The target is GP37, from Enterobacteriaceae.

Target sequence: MLFRKIAFVAVPLLFSSVAWADVGAPCCPFSDENLKENIKPLDHSLEKILKLKGVSYTWKEDKTGDVGLIAQDVEKVYPELVKTKGEIKQVDYQKLVAPLIEAVREQQNEINALESRRRPMCT

Starting minibinder sequence: DEIKVIRYGKKVEEIAEEVRRLMENGGEMDYIVLLLYEIVQTIHKIAKTLIKMYREEGVSLDIVIAIREKYEKIGIDLLAAL

Folding the sequences together gives this model.
């Protein structure tokens, strides 16, 4: 009986088609300069990142716990990171890397400004 | 105040260790980015506390810069490793 159920369910098809159809596909967006226009530096990235709020929560469907961002909060600061499908919003977490890089650059610029005020001009 | 810098510094180091472990072991990228987000916020809290100590408690600017460089370099190096 169990052997028949496994055979009829076509377990090999489920393993081959479901588990990792997308594992490698979304990793490498096109990024060539020739594909882009109106390129501008991000600004106020540190200020904007600080407005986002990391939260813990429980999924309503299965009561499991998780951590993350609330899409509606992200949309207020970075609407370009939020996609709406029907009534549900999604956050593209990996695109946060760009503003994080700029936030770190903004932090380093502040250190450089402090260095200029501190450094004597001899030697 | 100094206790806050020490506590935040420990948090930065703990998060950095977890990020390195996840990068080495193929951890989930969304979780890695969330940890990087947290570490950048914590580094900023260190910076704010140090600037307050400089302005209000007379801590030298050299000390502020040295401590900020230590922790802000951690953030830079982690993001560069992505």
């Amino acid at each position: 009986m169990l052997f028949r159920k496994i055979a009829f369910v076509a377990v090999p098809l489920l393993f081959s088609s479901v588990a990792w159809a997308d594992v490698g596909a979304p990793c490498c967006p096109f990024s060539d300069e020739n594909l882009k226009e109106n390129i501008k530096p991000l600004d106020h990235s540190l200020e904007k990142i600080l407005k986002l709020k990391g939260v813990s929560y429980t999924w309503k469907e299965d009561k499991t716990g998780d951590v993350g961002l609330i899409a509606q909060d992200v949309e207020k600061v970075y609407p370009e990171l939020v996609k709406t499908k029907g009534e549900i919003k999604q956050v593209d977490y990996q695109k946060l890397v760009a503003p994080l890089i700029e936030a770190v650059r903004e932090q380093q610029n502040e250190i450089n400004a402090l260095e200029s005020r501190r450094r004597p001009m001899c030697t | 105040d100094e206790i806050k810098v020490i506590r935040y510094g420990k948090k930065v180091e703990e998060i950095a260790e977890e990020v390195r472990r996840l990068m080495e072991n193929g951890g989930e990228m969304d979780y890695i980015v969330l940890l990087l987000y947290e570490i950048v916020q914590t580094i900023h809290k260190i910076a704010k506390t140090l600037i307050k100590m400089y302005r209000e408690e007379g801590v030298s600017l050299d000390i502020v810069i040295a401590i900020r460089e230590k922790y802000e370099k951690i953030g830079i190096d982690l993001l560069a490793a992505l």

Every structure here is predicted, and every verdict on binding is computed from those structures rather than measured.

The first design makes the substitution p.Val40Ala in the binder's second helix, where valine rests against the target's Leu100. In the predictions, it appears to compromise binding severely compared with the starting sequence, which remains the parent, the best design so far. No reliable bound arrangement emerges, so there are no new contacts to inspect. Alanine probably leaves a hollow where valine's methyl groups help fill the interface.

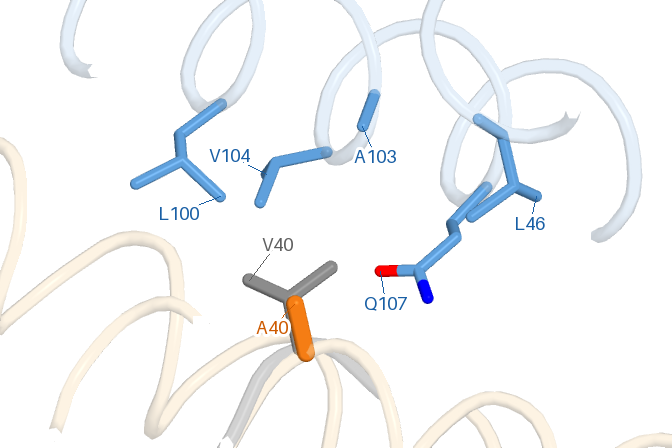
Binder substitution p.Val40Ala laid onto the parent's pose near target Leu100 and Val104, with the old side chain gray, the new one orange and target residues blue. Here and below, any dashes link polar atoms that lie close in one sampled model; some don't hold up in repeat predictions, and the text doesn't count them.

In the binder's third helix, p.Leu61Tyr replaces a leucine that lies against the target's Arg118. With tyrosine engineered in, the target is expected to find this binder a far looser partner. The complex cannot be modelled with confidence, but the long, rigid ring may not fit where leucine does.

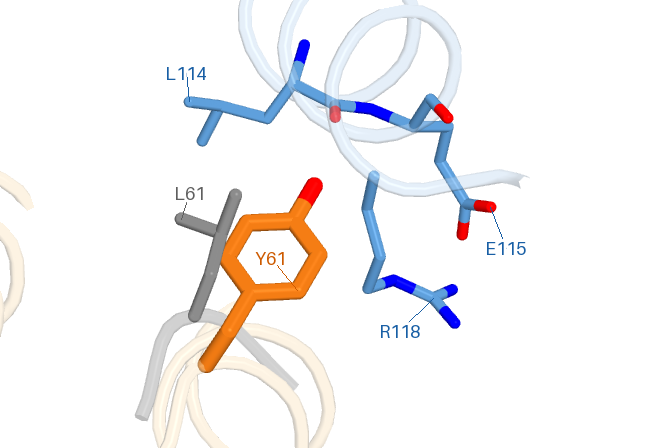
Binder p.Leu61Tyr laid onto the parent's pose, beside target Leu114, Glu115 and Arg118.

One turn along, p.Ile65Leu changes a residue nestled among the target's Leu114, Glu115 and Arg118. For this binder, the swap is predicted to hinder binding greatly, and its placement on the target becomes uncertain. Leucine and isoleucine are isomers, which suggests that the position of the branch matters here as well as size and hydrophobicity.

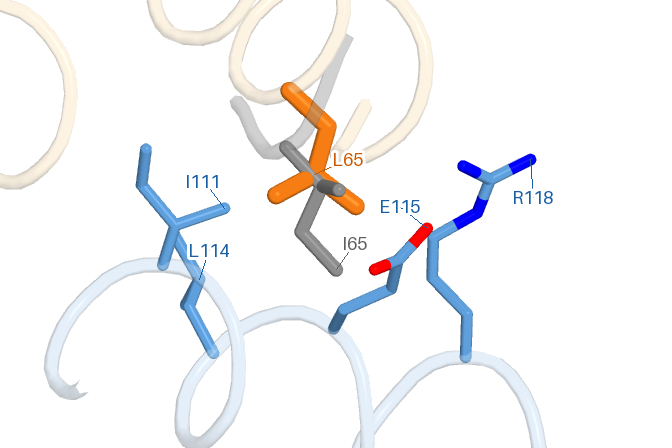
Binder p.Ile65Leu among target Ile111, Leu114, Glu115 and Arg118.

Near the end of the same helix, p.Leu79Phe enlarges a side chain that touches the target's Leu100 and Val104. As modelled, it appears to be about neutral, and the parent stays. Phenylalanine keeps those neighbors and also reaches target Ile101, so this hydrophobic patch seems to have room for a ring without rewarding it.

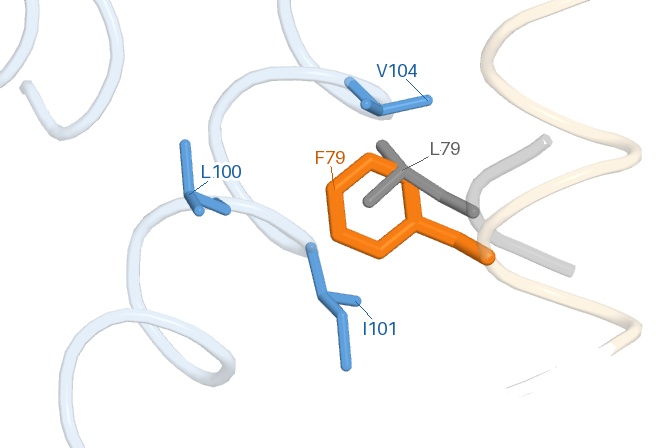
Binder p.Leu79Phe with target Leu100, Ile101 and Val104.

The substitution p.Leu79Ala instead shortens the leucine facing target Leu100 and Val104. The target is predicted to find this design a much looser partner. No dependable complex emerges, plausibly because a lone methyl group cannot cover the surface that leucine or phenylalanine buries.

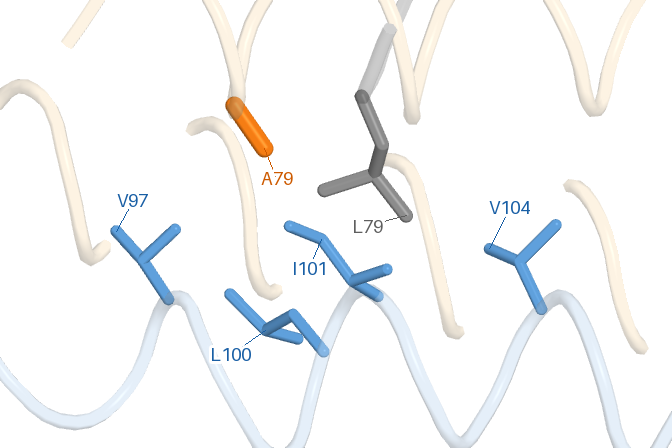
Binder p.Leu79Ala facing target Val97, Leu100, Ile101 and Val104.

Back in the second helix, p.Asp30Lys reverses the charge of a residue that leans on the target's Tyr93. The change helps predicted binding greatly, and this design becomes the parent. Lysine still touches Tyr93, while forming a salt bridge with target Asp66 and hydrogen bonds to target Tyr57 and the backbone of Val67. The binder's Tyr31 now engages Asp66 too. A long, positive side chain likely suits this acidic spot far better than a short, negative one, enough to outweigh losses elsewhere, including the salt bridge from binder Arg68 to target Glu110.

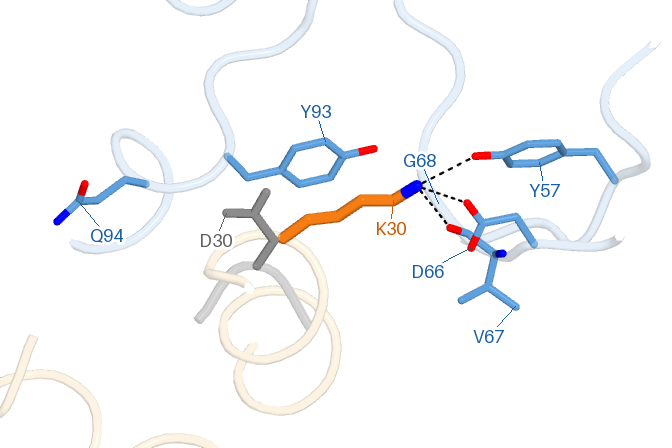
Binder p.Asp30Lys with target Tyr57, Asp66, Val67 and Tyr93.

With Lys30 carried forward, p.Val33Leu lengthens a binder residue seated against the target's Tyr93 and Leu96. By the computation, it appears to compromise binding and is set aside. Leucine meets target Gln94 and Val97 instead, and binder Tyr37 loses touch with target Leu100. The longer side chain may be unable to settle into valine's niche, disturbing the packing nearby.

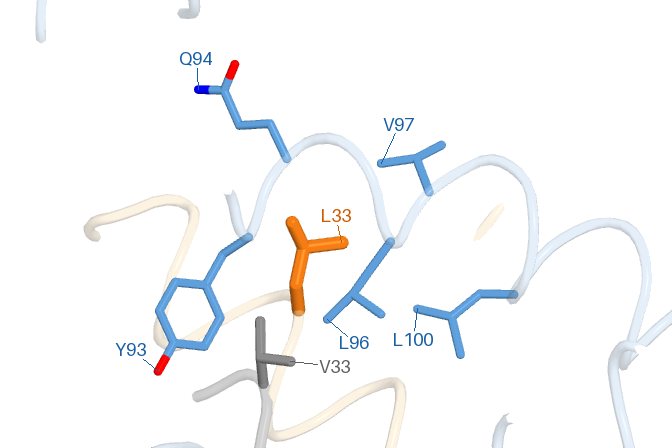
Binder p.Val33Leu among target Tyr93, Gln94, Leu96 and Val97.

Next, p.Leu79Ile alters a leucine that, in this parent, contacts the target's Val97, Leu100 and Ile101. If isoleucine goes in, the target is expected to find a looser partner, so leucine stays. The binder shifts, and the new residue touches target Leu100, Ile101 and Val104. Branching right beside the backbone, which neither leucine nor phenylalanine has, may force a less favorable seating.

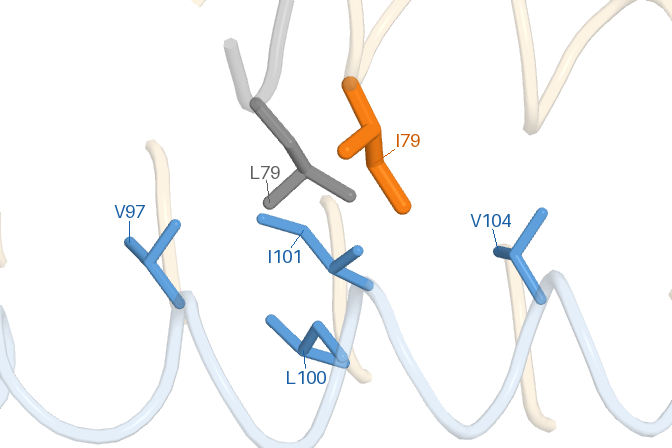
Binder p.Leu79Ile alongside target Val97, Leu100, Ile101 and Val104.

The substitution p.Glu72Ala trims a third-helix glutamate that touches the target's Val104 and hydrogen-bonds to its Gln108. For this binder, it is predicted to help binding, and it joins Lys30 in the parent. Alanine only grazes target Gln108 and Ile111. Elsewhere some contacts lapse, but binder Arg68 regains its salbridge-forming position beside target Glu110, and binder Ile65 returns to target Leu114. Removing a charged group from beside a hydrophobic surface may let the helix settle more comfortably, and alanine also tends to stabilize helices.

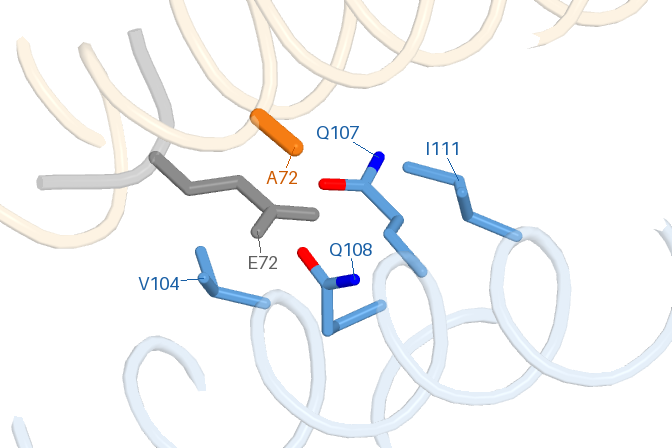
Binder p.Glu72Ala near target Val104, Gln108 and Ile111.

In the new parent, p.Leu79Pro replaces the leucine lying across target Leu100, Ile101 and Val104. In the model, it appears to compromise binding badly and is dropped. Proline reaches only Ile101, and the distant salbridge from binder Arg68 to target Glu110 disappears. Proline is short and cannot donate a backbone hydrogen bond, so it probably both uncovers the patch and distorts the helix.

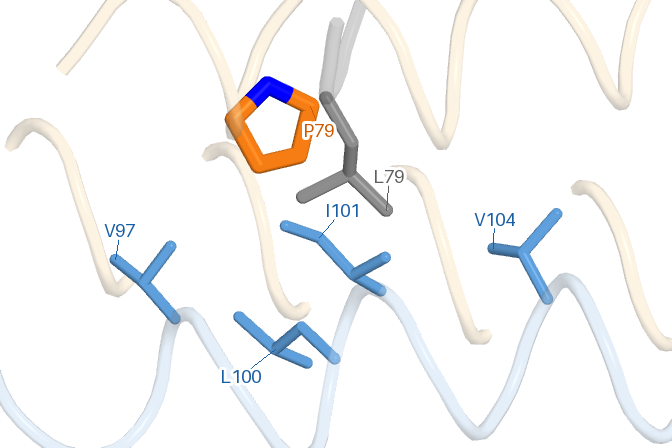
Binder p.Leu79Pro opposite target Leu100, Ile101 and Val104.

With p.Glu69Arg, the binder exchanges a glutamate that hydrogen-bonds to the target's Gln108, touches its Ile111 and sits near its similarly charged Glu115. The target is predicted to find this an essentially unchanged partner, and the parent stands. Arginine keeps Ile111 and forms a salt bridge with Glu115, but gives up the bond to Gln108. The gain and the loss may simply cancel.

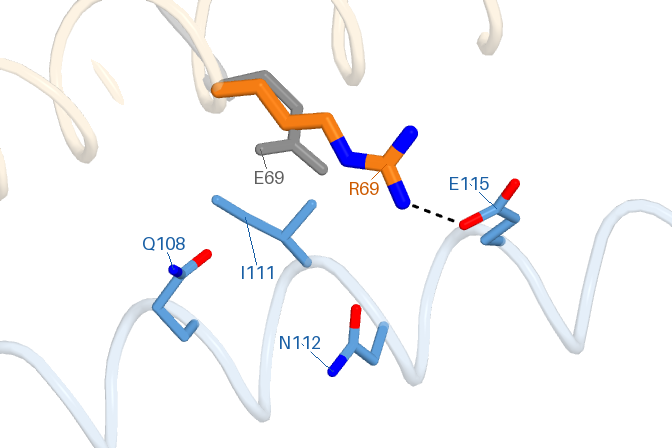
Binder p.Glu69Arg with target Gln108, Ile111 and Glu115.

Near the start of the third helix, p.Asp62Met puts an uncharged side chain in place of an aspartate salt-bridged to the target's Arg118. This hinders computed binding severely and is not kept. The binder has no convincing position on the target, which suggests that the charge pair helps anchor this end of the interface.

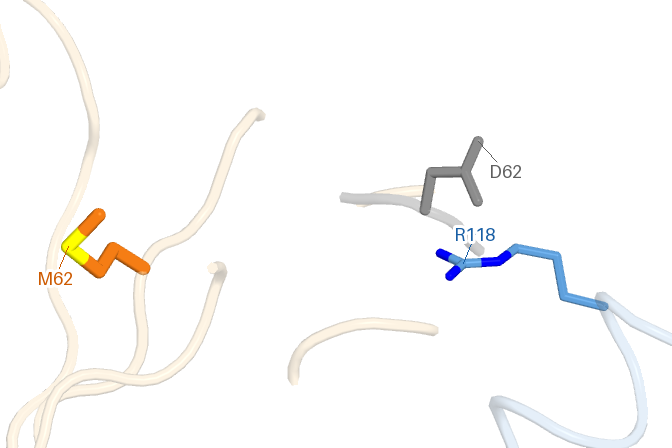
Binder p.Asp62Met laid onto the parent's pose beside target Arg118.

The substitution p.Lys30Val revisits the lysine that engages target Tyr57, Asp66, Val67 and Tyr93. According to the predictions, it appears to compromise binding, so lysine stays. Valine retains only the contact with Tyr93, and binder Tyr31 no longer rests against target Asp66. The likely cost is the missing amino group, which supplies both the charge and the hydrogen bonds.

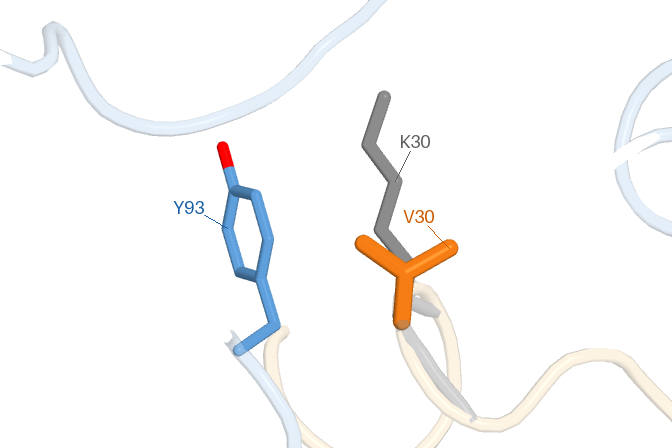
Binder p.Lys30Val beside target Tyr93, with the parent laid onto the new pose.

At the same position, p.Lys30Phe sets an aromatic ring in place of the lysine spanning target Asp66 and Tyr93. The target is expected to find this a far looser partner, and the parent is unchanged. Phenylalanine also touches only Tyr93, while binder Leu34 parts from target Leu69. Beyond forfeiting lysine's polar bonds, the bulky ring may unsettle its neighbors.

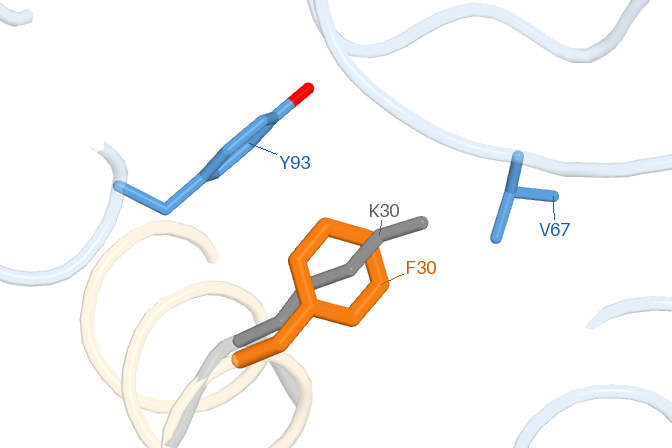
Binder p.Lys30Phe near target Val67 and Tyr93, with the parent laid onto the new pose.

In the loop before the binder's second helix, p.Gly26Ile changes a glycine that has no consistent contact with the target. It is predicted to hinder binding greatly, so glycine is retained. No trustworthy complex results, and contacts offer no explanation. Glycine can adopt backbone angles that isoleucine cannot, and the loop may need them to turn.

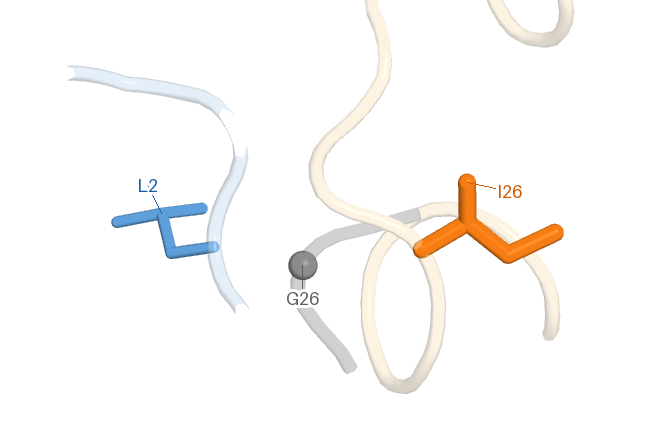
Binder p.Gly26Ile laid onto the parent's pose, with target Leu2.

The design p.Val64Tyr enlarges a third-helix valine that just brushes the target's Leu114. As computed, it appears to compromise binding heavily and is discarded. Yet tyrosine makes fuller contact with Leu114, and binder Tyr37 gains contacts as well. These changes do not explain the result, though the ring could strain the binder's own packing.

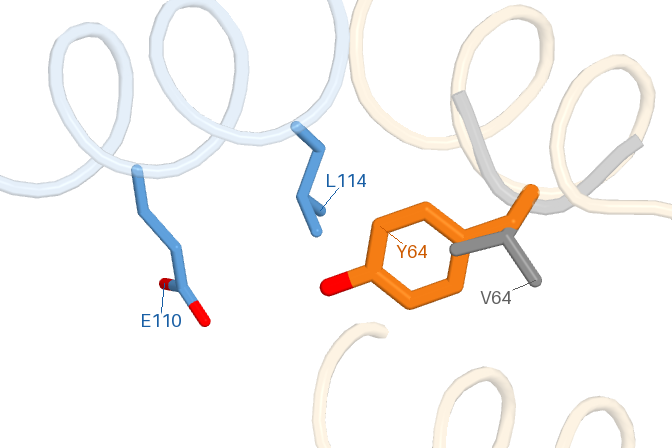
Binder p.Val64Tyr next to target Glu110 and Leu114.

In the second helix, p.Tyr37Ile replaces a tyrosine that lies against the target's Ile49 and Leu52 and hydrogen-bonds to the Leu52 backbone. With isoleucine engineered in, the target is predicted to find a tighter partner, and this design becomes the parent. Isoleucine sits against target Leu52 and Leu100. Around it, binder Leu36 reaches target Leu100, binder Val40 meets target Ile49, and binder Gln41 hydrogen-bonds to that residue's backbone. A compact hydrophobic side chain probably lets this whole stretch fit more closely.

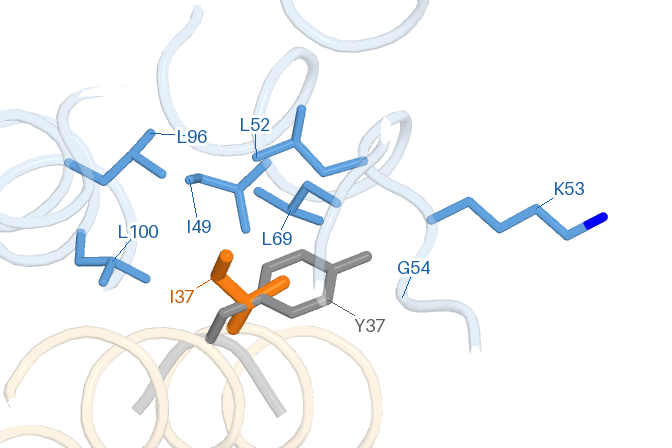
Binder p.Tyr37Ile among target Ile49, Leu52, Leu96 and Leu100.

The substitution p.Glu69Gln removes the charge from the binder glutamate that contacts target Gln108 and Ile111, close to target Glu115. For this binder, it is modelled as roughly binding-neutral and is not adopted. Glutamine keeps the hydrogen bond to Gln108 but loses Ile111. Together with the arginine result, this suggests that repulsion from Glu115 costs little.

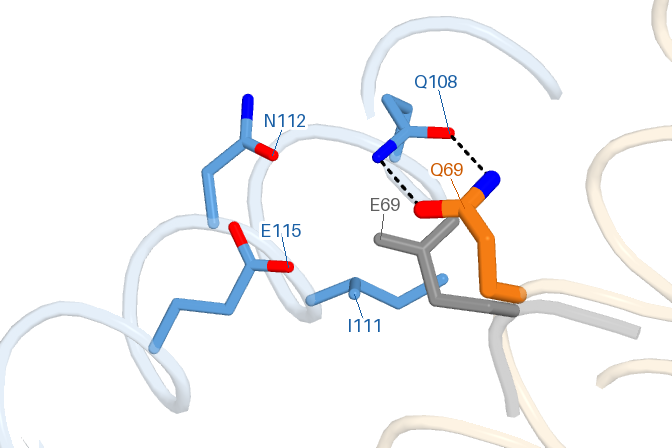
Binder p.Glu69Gln with target Gln108, Ile111 and Glu115.

The best design overall carries p.Asp30Lys, p.Tyr37Ile and p.Glu72Ala. Its complex is modelled with confidence, and its predicted binding is far better than that of the starting sequence.

Final sequence: DEIKVIRYGKKVEEIAEEVRRLMENGGEMKYIVLLLIEIVQTIHKIAKTLIKMYREEGVSLDIVIAIREKYAKIGIDLLAAL

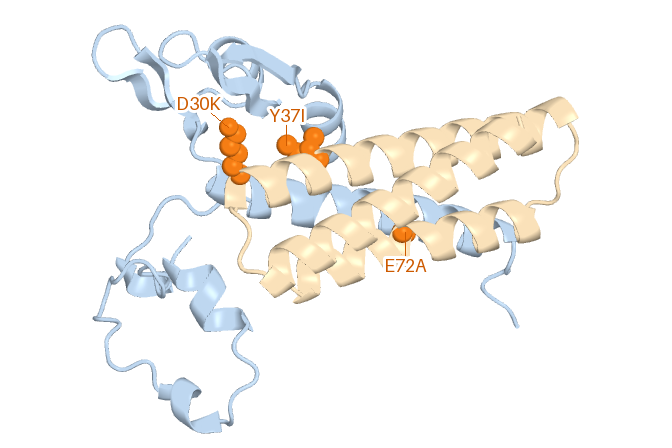
The whole final complex, with the target pale blue, the binder pale orange and the side chains that differ from the start as orange spheres.

Against GP37, the predictions favor a closely fitted hydrophobic face on the binder's second and third helices, with a complementary charge at each end. Lysine at binder position 30 suits the site around target Asp66, and aspartate at 62 pairs with target Arg118. Hydrophobic replacements fare poorly at both. Charge seems to matter much less at binder position 69, where glutamate, glutamine and arginine come out about alike.

Between those ends, the models prefer compact side chains on the binder: valine at 33, isoleucine at 37 and valine at 40, facing target Tyr93, Leu96, Leu52, Ile49 and Leu100. They also favor alanine over glutamate at binder position 72. Binder position 79 does best with leucine or phenylalanine to cover target Leu100, Ile101 and Val104, while binder Leu61 and Ile65 suit the stretch from target Leu114 to Arg118.

The predictions argue against shrinking binder positions 40 or 79 to alanine, lengthening 33 to leucine, or treating leucine and isoleucine as interchangeable at 65 and 79. They also disfavor tyrosine at 61 or 64, proline at 79, and isoleucine in place of the loop glycine at 26.